Side-chain swaps in a minibinder against a MarR family regulator

The target is a MarR family transcriptional regulator from the Bacteroidota/Chlorobiota group.

Target sequence: MGVKKNEKSGERCALQEILGIIGGKWSMSIIYALFSGKKRFSELERMVPNINTRMLVKELKNMEANGIVKREVFATVPPTVEYTLTTKGEKLEPIINELYKWGLEYVN

Starting 72-residue minibinder: SRRRARRNRARLDRIMRRLARRAVRRLAREDGISPATFRATADGRRLLSQMRELKQIFYNFLAEMFGPGFFN

In silico complex, binder last:
Amino acid sequence: MGVKKNEKSGERCALQEILGIIGGKWSMSIIYALFSGKKRFSELERMVPNINTRMLVKELKNMEANGIVKREVFATVPPTVEYTLTTKGEKLEPIINELYKWGLEYVN
Amino acid sequence: SRRRARRNRARLDRIMRRLARRAVRRLAREDGISPATFRATADGRRLLSQMRELKQIFYNFLAEMFGPGFFN
Repeated sequence: MGVKKNEKSGERCALQEILGIIGGKWSMSIIYALFSGKKRFSELERMVPNINTRMLVKELKNMEANGIVKREVFATVPPTVEYTLTTKGEKLEPIINELYKWGLEYVN
Repeated sequence: SRRRARRNRARLDRIMRRLARRAVRRLAREDGISPATFRATADGRRLLSQMRELKQIFYNFLAEMFGPGFFN
């Protein structure tokens, strides 16, 4: 909710916020996995290298708290839980894709 | 290969230096001071420290996704 009126601190605030979001060991990998659309917890666990259940829970909670990931619960039996990127989270796609493309150049 | 790893390290350094210079120029312009003066301020020091942290995050992401040989 903290909409700031100070134009001078736009980049200052954004960088600090971004570092808090992507600073975790698996943060960028989880965000990368979500670019292809909504995922269930088990799908993310399989897609993210070397993550375990406890760490994925912790990372997803942090990303939800930072407004990067949206967690939705559907009234199925049993309940279905899905994770998607928010509009804020989607803004990270260009930078993460550029890093990934660079890595592909190395492998090829 | 060690040559490719060296090129990757140099490329990351260049990217981070360019980003830092761009950020310094923009913030210095917002504050109405020169880039050199801005770098000496508390805000300038904090920005440069944050850029080093960002470099480490990018380094770790690429190394995790593509293996430690990407930079070594």

All structures and binding outcomes described here were predicted by computation rather than measured.

Trial 1 made the swap N8->D in the starting design, which served as the first reference, and predicted binding was reduced. In the binder's first helix, N8 had hydrogen-bonded to the target's W102 and rested against it. Aspartate is similar in size but adds a charge and cannot donate a side-chain hydrogen bond. Either could matter, though the variant could not be placed reliably on the target.

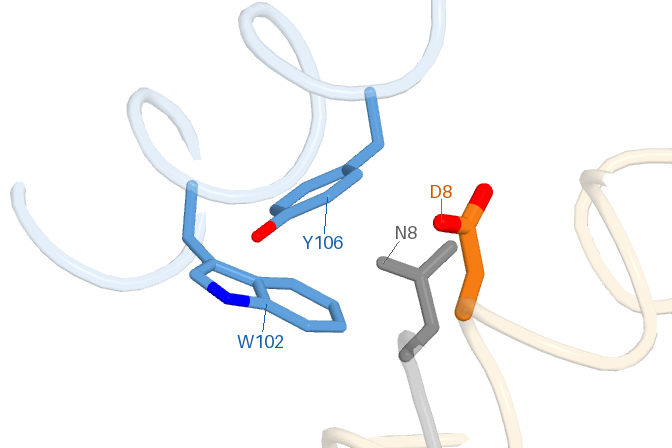
N8->D beside target W102 and Y106, with the old side chain in gray, the new one in orange and target residues in blue. In every panel, a dashed line is a polar contact in that particular model; a bond that most other predictions lack is treated as absent in the text.

Trial 2 tried F58->L in the third helix, and the modelled interface deteriorated. F58 had nestled against target M28, I95 and L99. No dependable binding arrangement emerged with leucine, which may be too small for this hydrophobic patch.

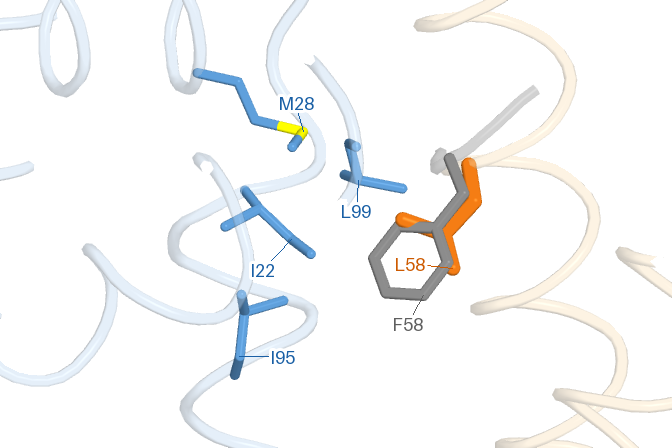
F58->L with target I22, M28, I95 and L99.

In trial 3, N8->Y, R11->Y and L27->Y together reduced predicted binding. Binder N8 and R11 had both touched target W102, R11 had formed a salt bridge with target E105, and L27 had leaned on target R12. The variant's position was uncertain, and no single tyrosine can be blamed.

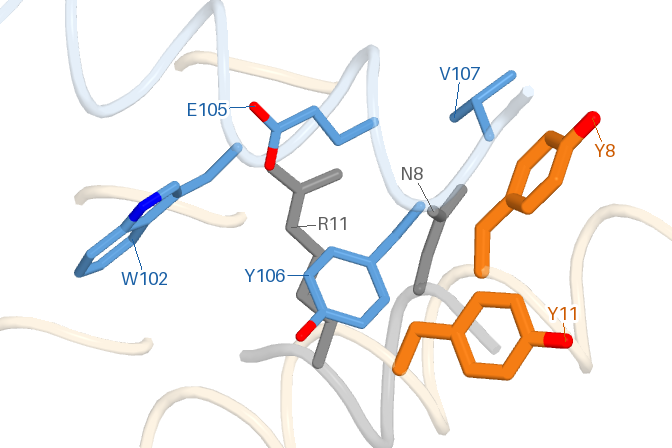
N8->Y and R11->Y near target W102, E105 and Y106.

Trial 4 combined R4->E, L12->V and F71->V, and predicted binding fell. R4 had hydrogen-bonded to the backbone of target Y106, while L12 and F71 lay against target W102. The reversed charge or the smaller side chains may have loosened this region, but the model was too uncertain to show how.

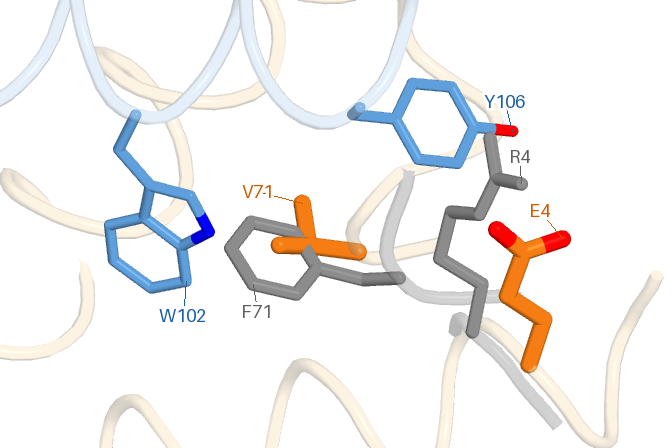
R4->E and F71->V near target W102 and Y106, with the variant superimposed on the reference's pose.

With E30->W in trial 5, predicted binding was essentially unchanged, and the starting design remained the reference. This first-helix position gave up a salt bridge to target R12 and spread across target V3, K4, K5, E7 and K8. Binder D31 also lost its bridge to R12, so the added packing may simply have offset lost charge pairs.

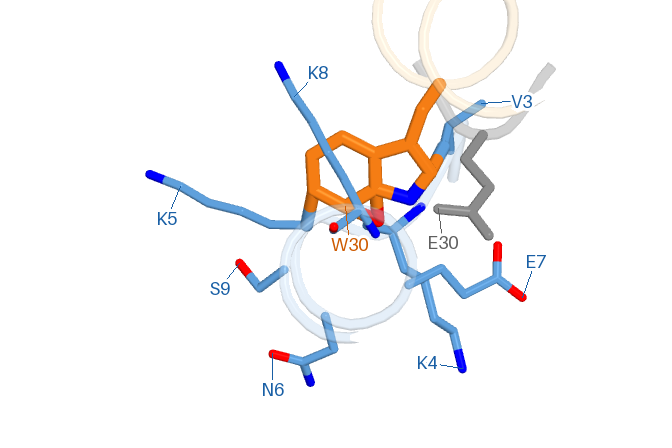
E30->W alongside target residues V3 through S9.

Trial 6 introduced E64->Q in the third helix, and the modelled interface improved greatly. Glutamate had hydrogen-bonded to target N50. Glutamine instead bonded to target S29 and the backbone of K25, and rested against W26. Its neutral amide can donate hydrogen bonds as well as accept them, and this site probably suits it better than a negative charge. This variant became the reference.

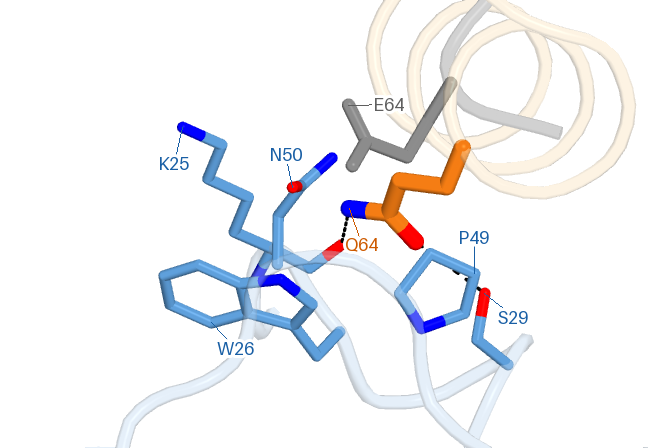
E64->Q among target K25, W26, S29, P49 and N50.

Trial 7 applied D43->Y, F58->D and Q64->E, sharply reducing predicted binding. The swaps removed the acid that paired with target R12, put a charge where F58 had met hydrophobic residues, and undid the previous gain. All three are plausible liabilities, and no credible complex was obtained.

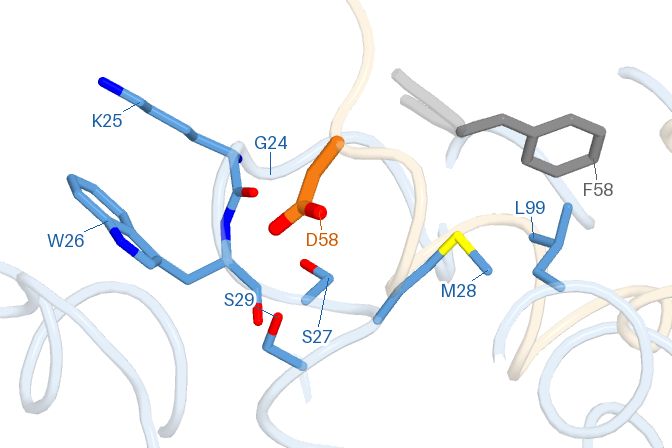
F58->D near target M28 and L99, with the variant overlaid on the reference's pose.

Trial 8 paired L12->F with E53->Q, and predicted binding improved. Position 12 still touched target W102, now ring against ring, and position 53 still touched target L19, now without a charge. Binder R4 moved its hydrogen bond to the backbone of target N108, and binder N8 switched from W102 to the backbone of Y106. Either swap could be responsible, and both passed into the new reference.

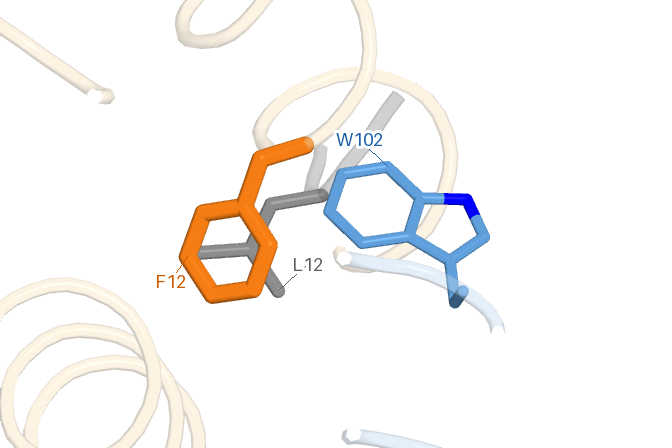
L12->F next to target W102.

The swaps in trial 9 were R14->E, N60->F and Q64->N, and the modelled interface deteriorated. Position 14 had no lasting contact either way, and F60 gained packing against target K25. The shorter N64 kept the bond to target S29 but lost K25 and W26, which suggests that reach matters here.

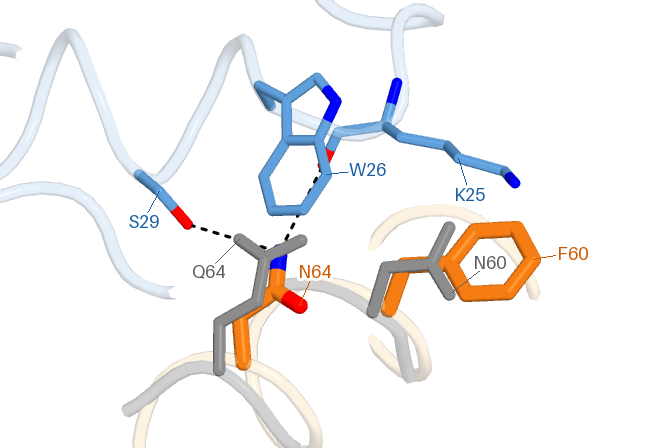
Q64->N and N60->F with target K25, W26 and S29.

F58->K and Q64->Y, in trial 10, greatly reduced predicted binding. Lysine brought a charge to the position facing target M28 and L99, while tyrosine replaced the amide bonded to target K25 and S29 with a bulky ring. The binder had no trustworthy placement, so the new contacts are unknown.

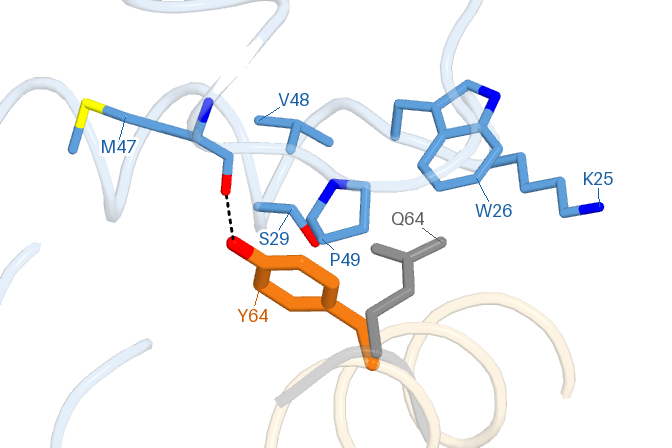
Q64->Y near target K25, W26, S29 and P49.

Trial 11 made the swaps I57->M and F61->N, and the modelled interface deteriorated badly. I57 had contacted target I22, G23 and M28, and F61 had spanned target M28, S29, Y32, I96, L99 and Y100. A small polar residue is unlikely to replace that ring, although methionine may have contributed and the variant's position was unresolved.

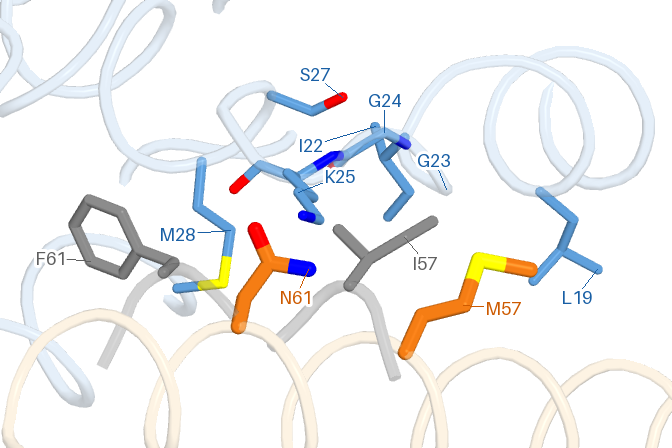
F61->N and I57->M with target L19, I22, G23 and M28.

Trial 12 tested F70->W in the binder's C-terminal loop, and predicted binding dropped steeply. Tryptophan kept the contacts with target W102, G103, Y106 and V107 and added a hydrogen bond to the G103 backbone, so the local contacts do not explain the result. Binder R4 and N8 lost their bonds to the target backbone, hinting that the larger ring disturbed its surroundings.

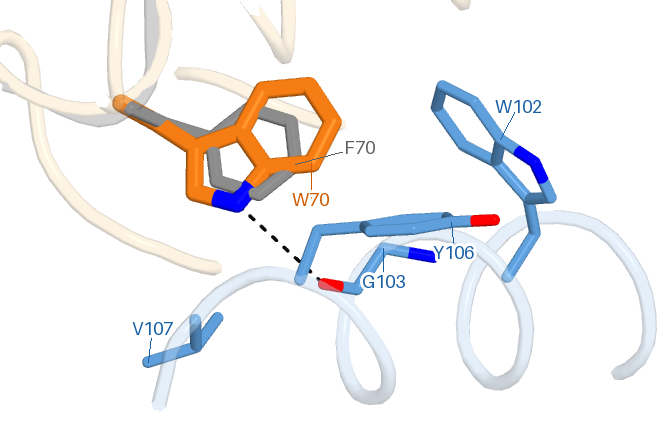
F70->W among target W102, G103, Y106 and V107.

After F58->W in trial 13, the modelled interface deteriorated markedly. Phenylalanine had touched target M28 and L99, whereas tryptophan kept only L99, and binder R4 and Q50 lost hydrogen bonds. Taken with the leucine result, this suggests that the patch selects for shape as well as hydrophobicity.

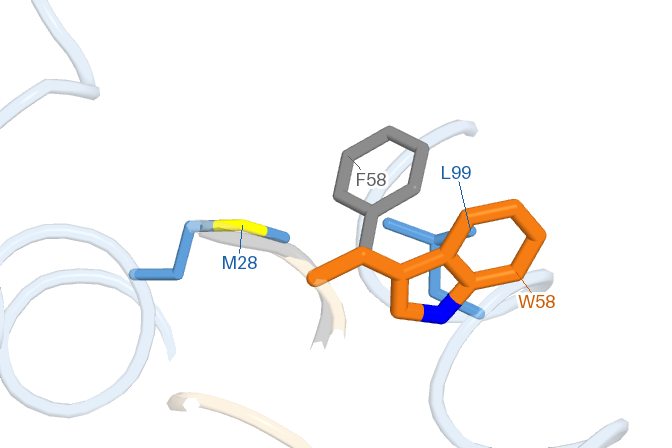
F58->W with target M28 and L99.

Trial 14 brought together R4->H, L47->Y and F61->L, and predicted binding was much reduced. H4 bonded to the backbone of target Y106 in place of N108, and Y47 gained a bond to target E11 and packing against target L15. L61, however, lost target S29, L99 and Y100. That shrunken footprint is a likely cause, though it was not tested alone.

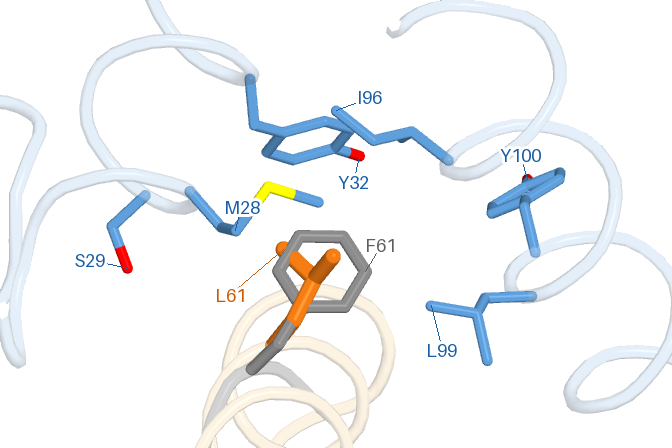
F61->L among target M28, S29, Y32, I96, L99 and Y100.

In trial 15, R26->E, D43->N and Q64->N lowered predicted binding. Position 26 lost its salt bridge to target E11, and position 43 lost those to target K8 and R12. N64 only grazed the residues that glutamine had engaged. Each swap removed polar contacts, so the cost may have been shared.

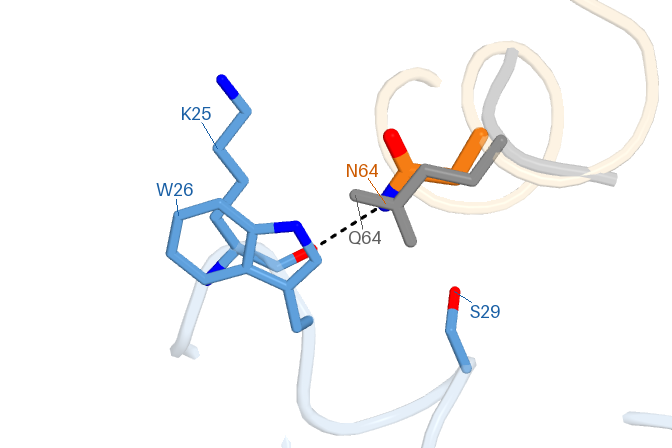
Q64->N beside target K25, W26 and S29.

Trial 16 used F12->W and D43->E, and the modelled interface deteriorated. W12 kept target W102 and also reached L99. E43 stayed paired with target R12 but lost the bridge to K8, and binder Q50 lost its bond to target Q16. Keeping a charge while lengthening the side chain may not preserve its geometry, though the larger ring could also be at fault.

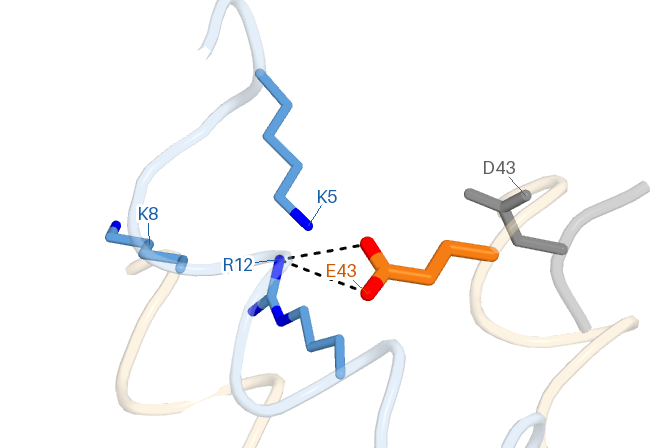
D43->E near target K5, K8 and R12.

Trial 18 is described after trial 17's L47->F, L54->E and F70->L, which strongly reduced predicted binding. L47 had only brushed target L15, L54 had rested on target L19, and F70 had covered the target's W102 to V107 stretch. No reliable complex emerged, but a charge facing L19 and the loss of the loop's ring are both reasonable suspects.

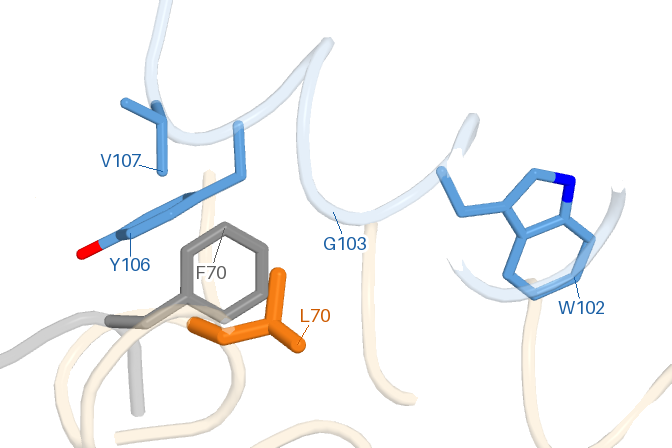
F70->L with target W102, G103, Y106 and V107.

Trial 18 combined I15->L, Q53->Y and Q64->M, and the modelled interface improved. Binder L15 kept the contact with target W102. Y53 stayed on target L19 and extended to G23, hydrogen-bonding to its backbone. M64 gave up glutamine's hydrogen bonds and lay against target W26 and P49, suggesting that a long, neutral, flexible side chain can serve here without them. The credit cannot be divided, and all three swaps entered the reference.

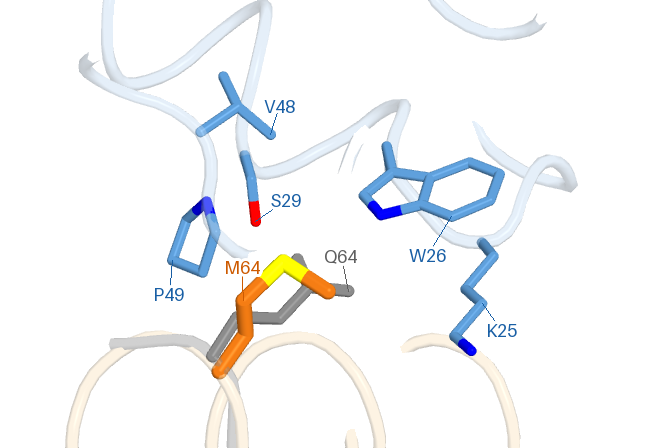
Q64->M among target K25, W26, S29, V48 and P49.

With F12->W and I57->L in trial 19, predicted binding was greatly reduced. W12 again added target L99 to its W102 contact. L57 kept target I22 but exchanged G23 and M28 for K25, and binder F61 lost target Y100. Isoleucine's branching may fit better here, but both variants containing W12 also fared poorly, so the cause is open.

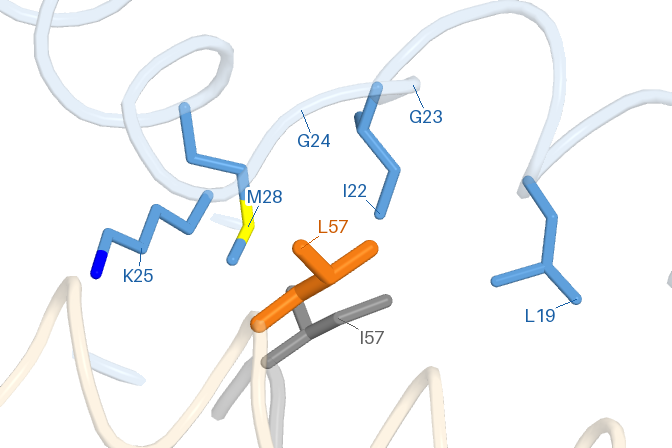
I57->L near target I22, G23, K25 and M28.

The best design overall came from trial 18. It carried L12->F, I15->L, E53->Y and E64->M relative to the start, with a confidently modelled interface and greatly improved predicted binding.

Its sequence: SRRRARRNRARFDRLMRRLARRAVRRLAREDGISPATFRATADGRRLLSQMRYLKQIFYNFLAMMFGPGFFN

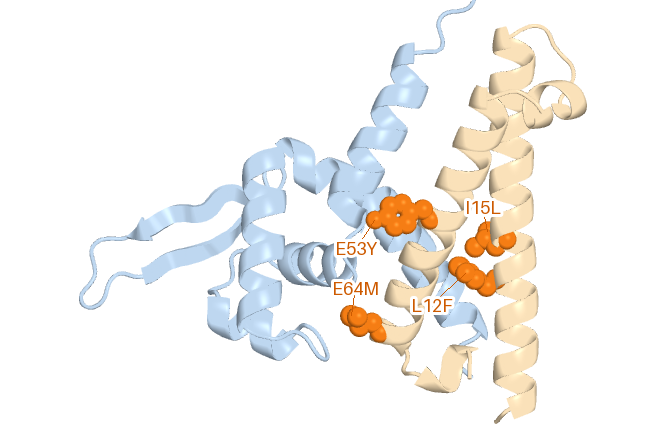
The whole final complex, with the target in pale blue, the binder in pale orange and side chains that differ from the start as orange spheres.

For this target, the predictions favor a hydrophobic face on the binder's third helix: L54 on target L19, I57 on I22, G23 and M28, F58 and F61 around M28 and L99, and L62, M65 and F66 along the target helix bearing Y100. They also favor surrounding target W102 with binder F12, L15 and F70. The preference for phenylalanine is clearest at positions 58 and 70, where single swaps reduced predicted binding.

Binder position 64 did best with a long, uncharged side chain, glutamine or methionine, beside target W26, and tyrosine appeared to suit position 53. At the edge, the predictions favor keeping binder D31 and D43 opposite the target's basic K8 and R12. They argue against aspartate at binder position 8, glutamate at 64, leucine at 58 and tryptophan at 58 or 70. On the weaker evidence of combined swaps, they also disfavor charges on the hydrophobic face, smaller residues at 61, tryptophan at 12, and asparagine or tyrosine at 64.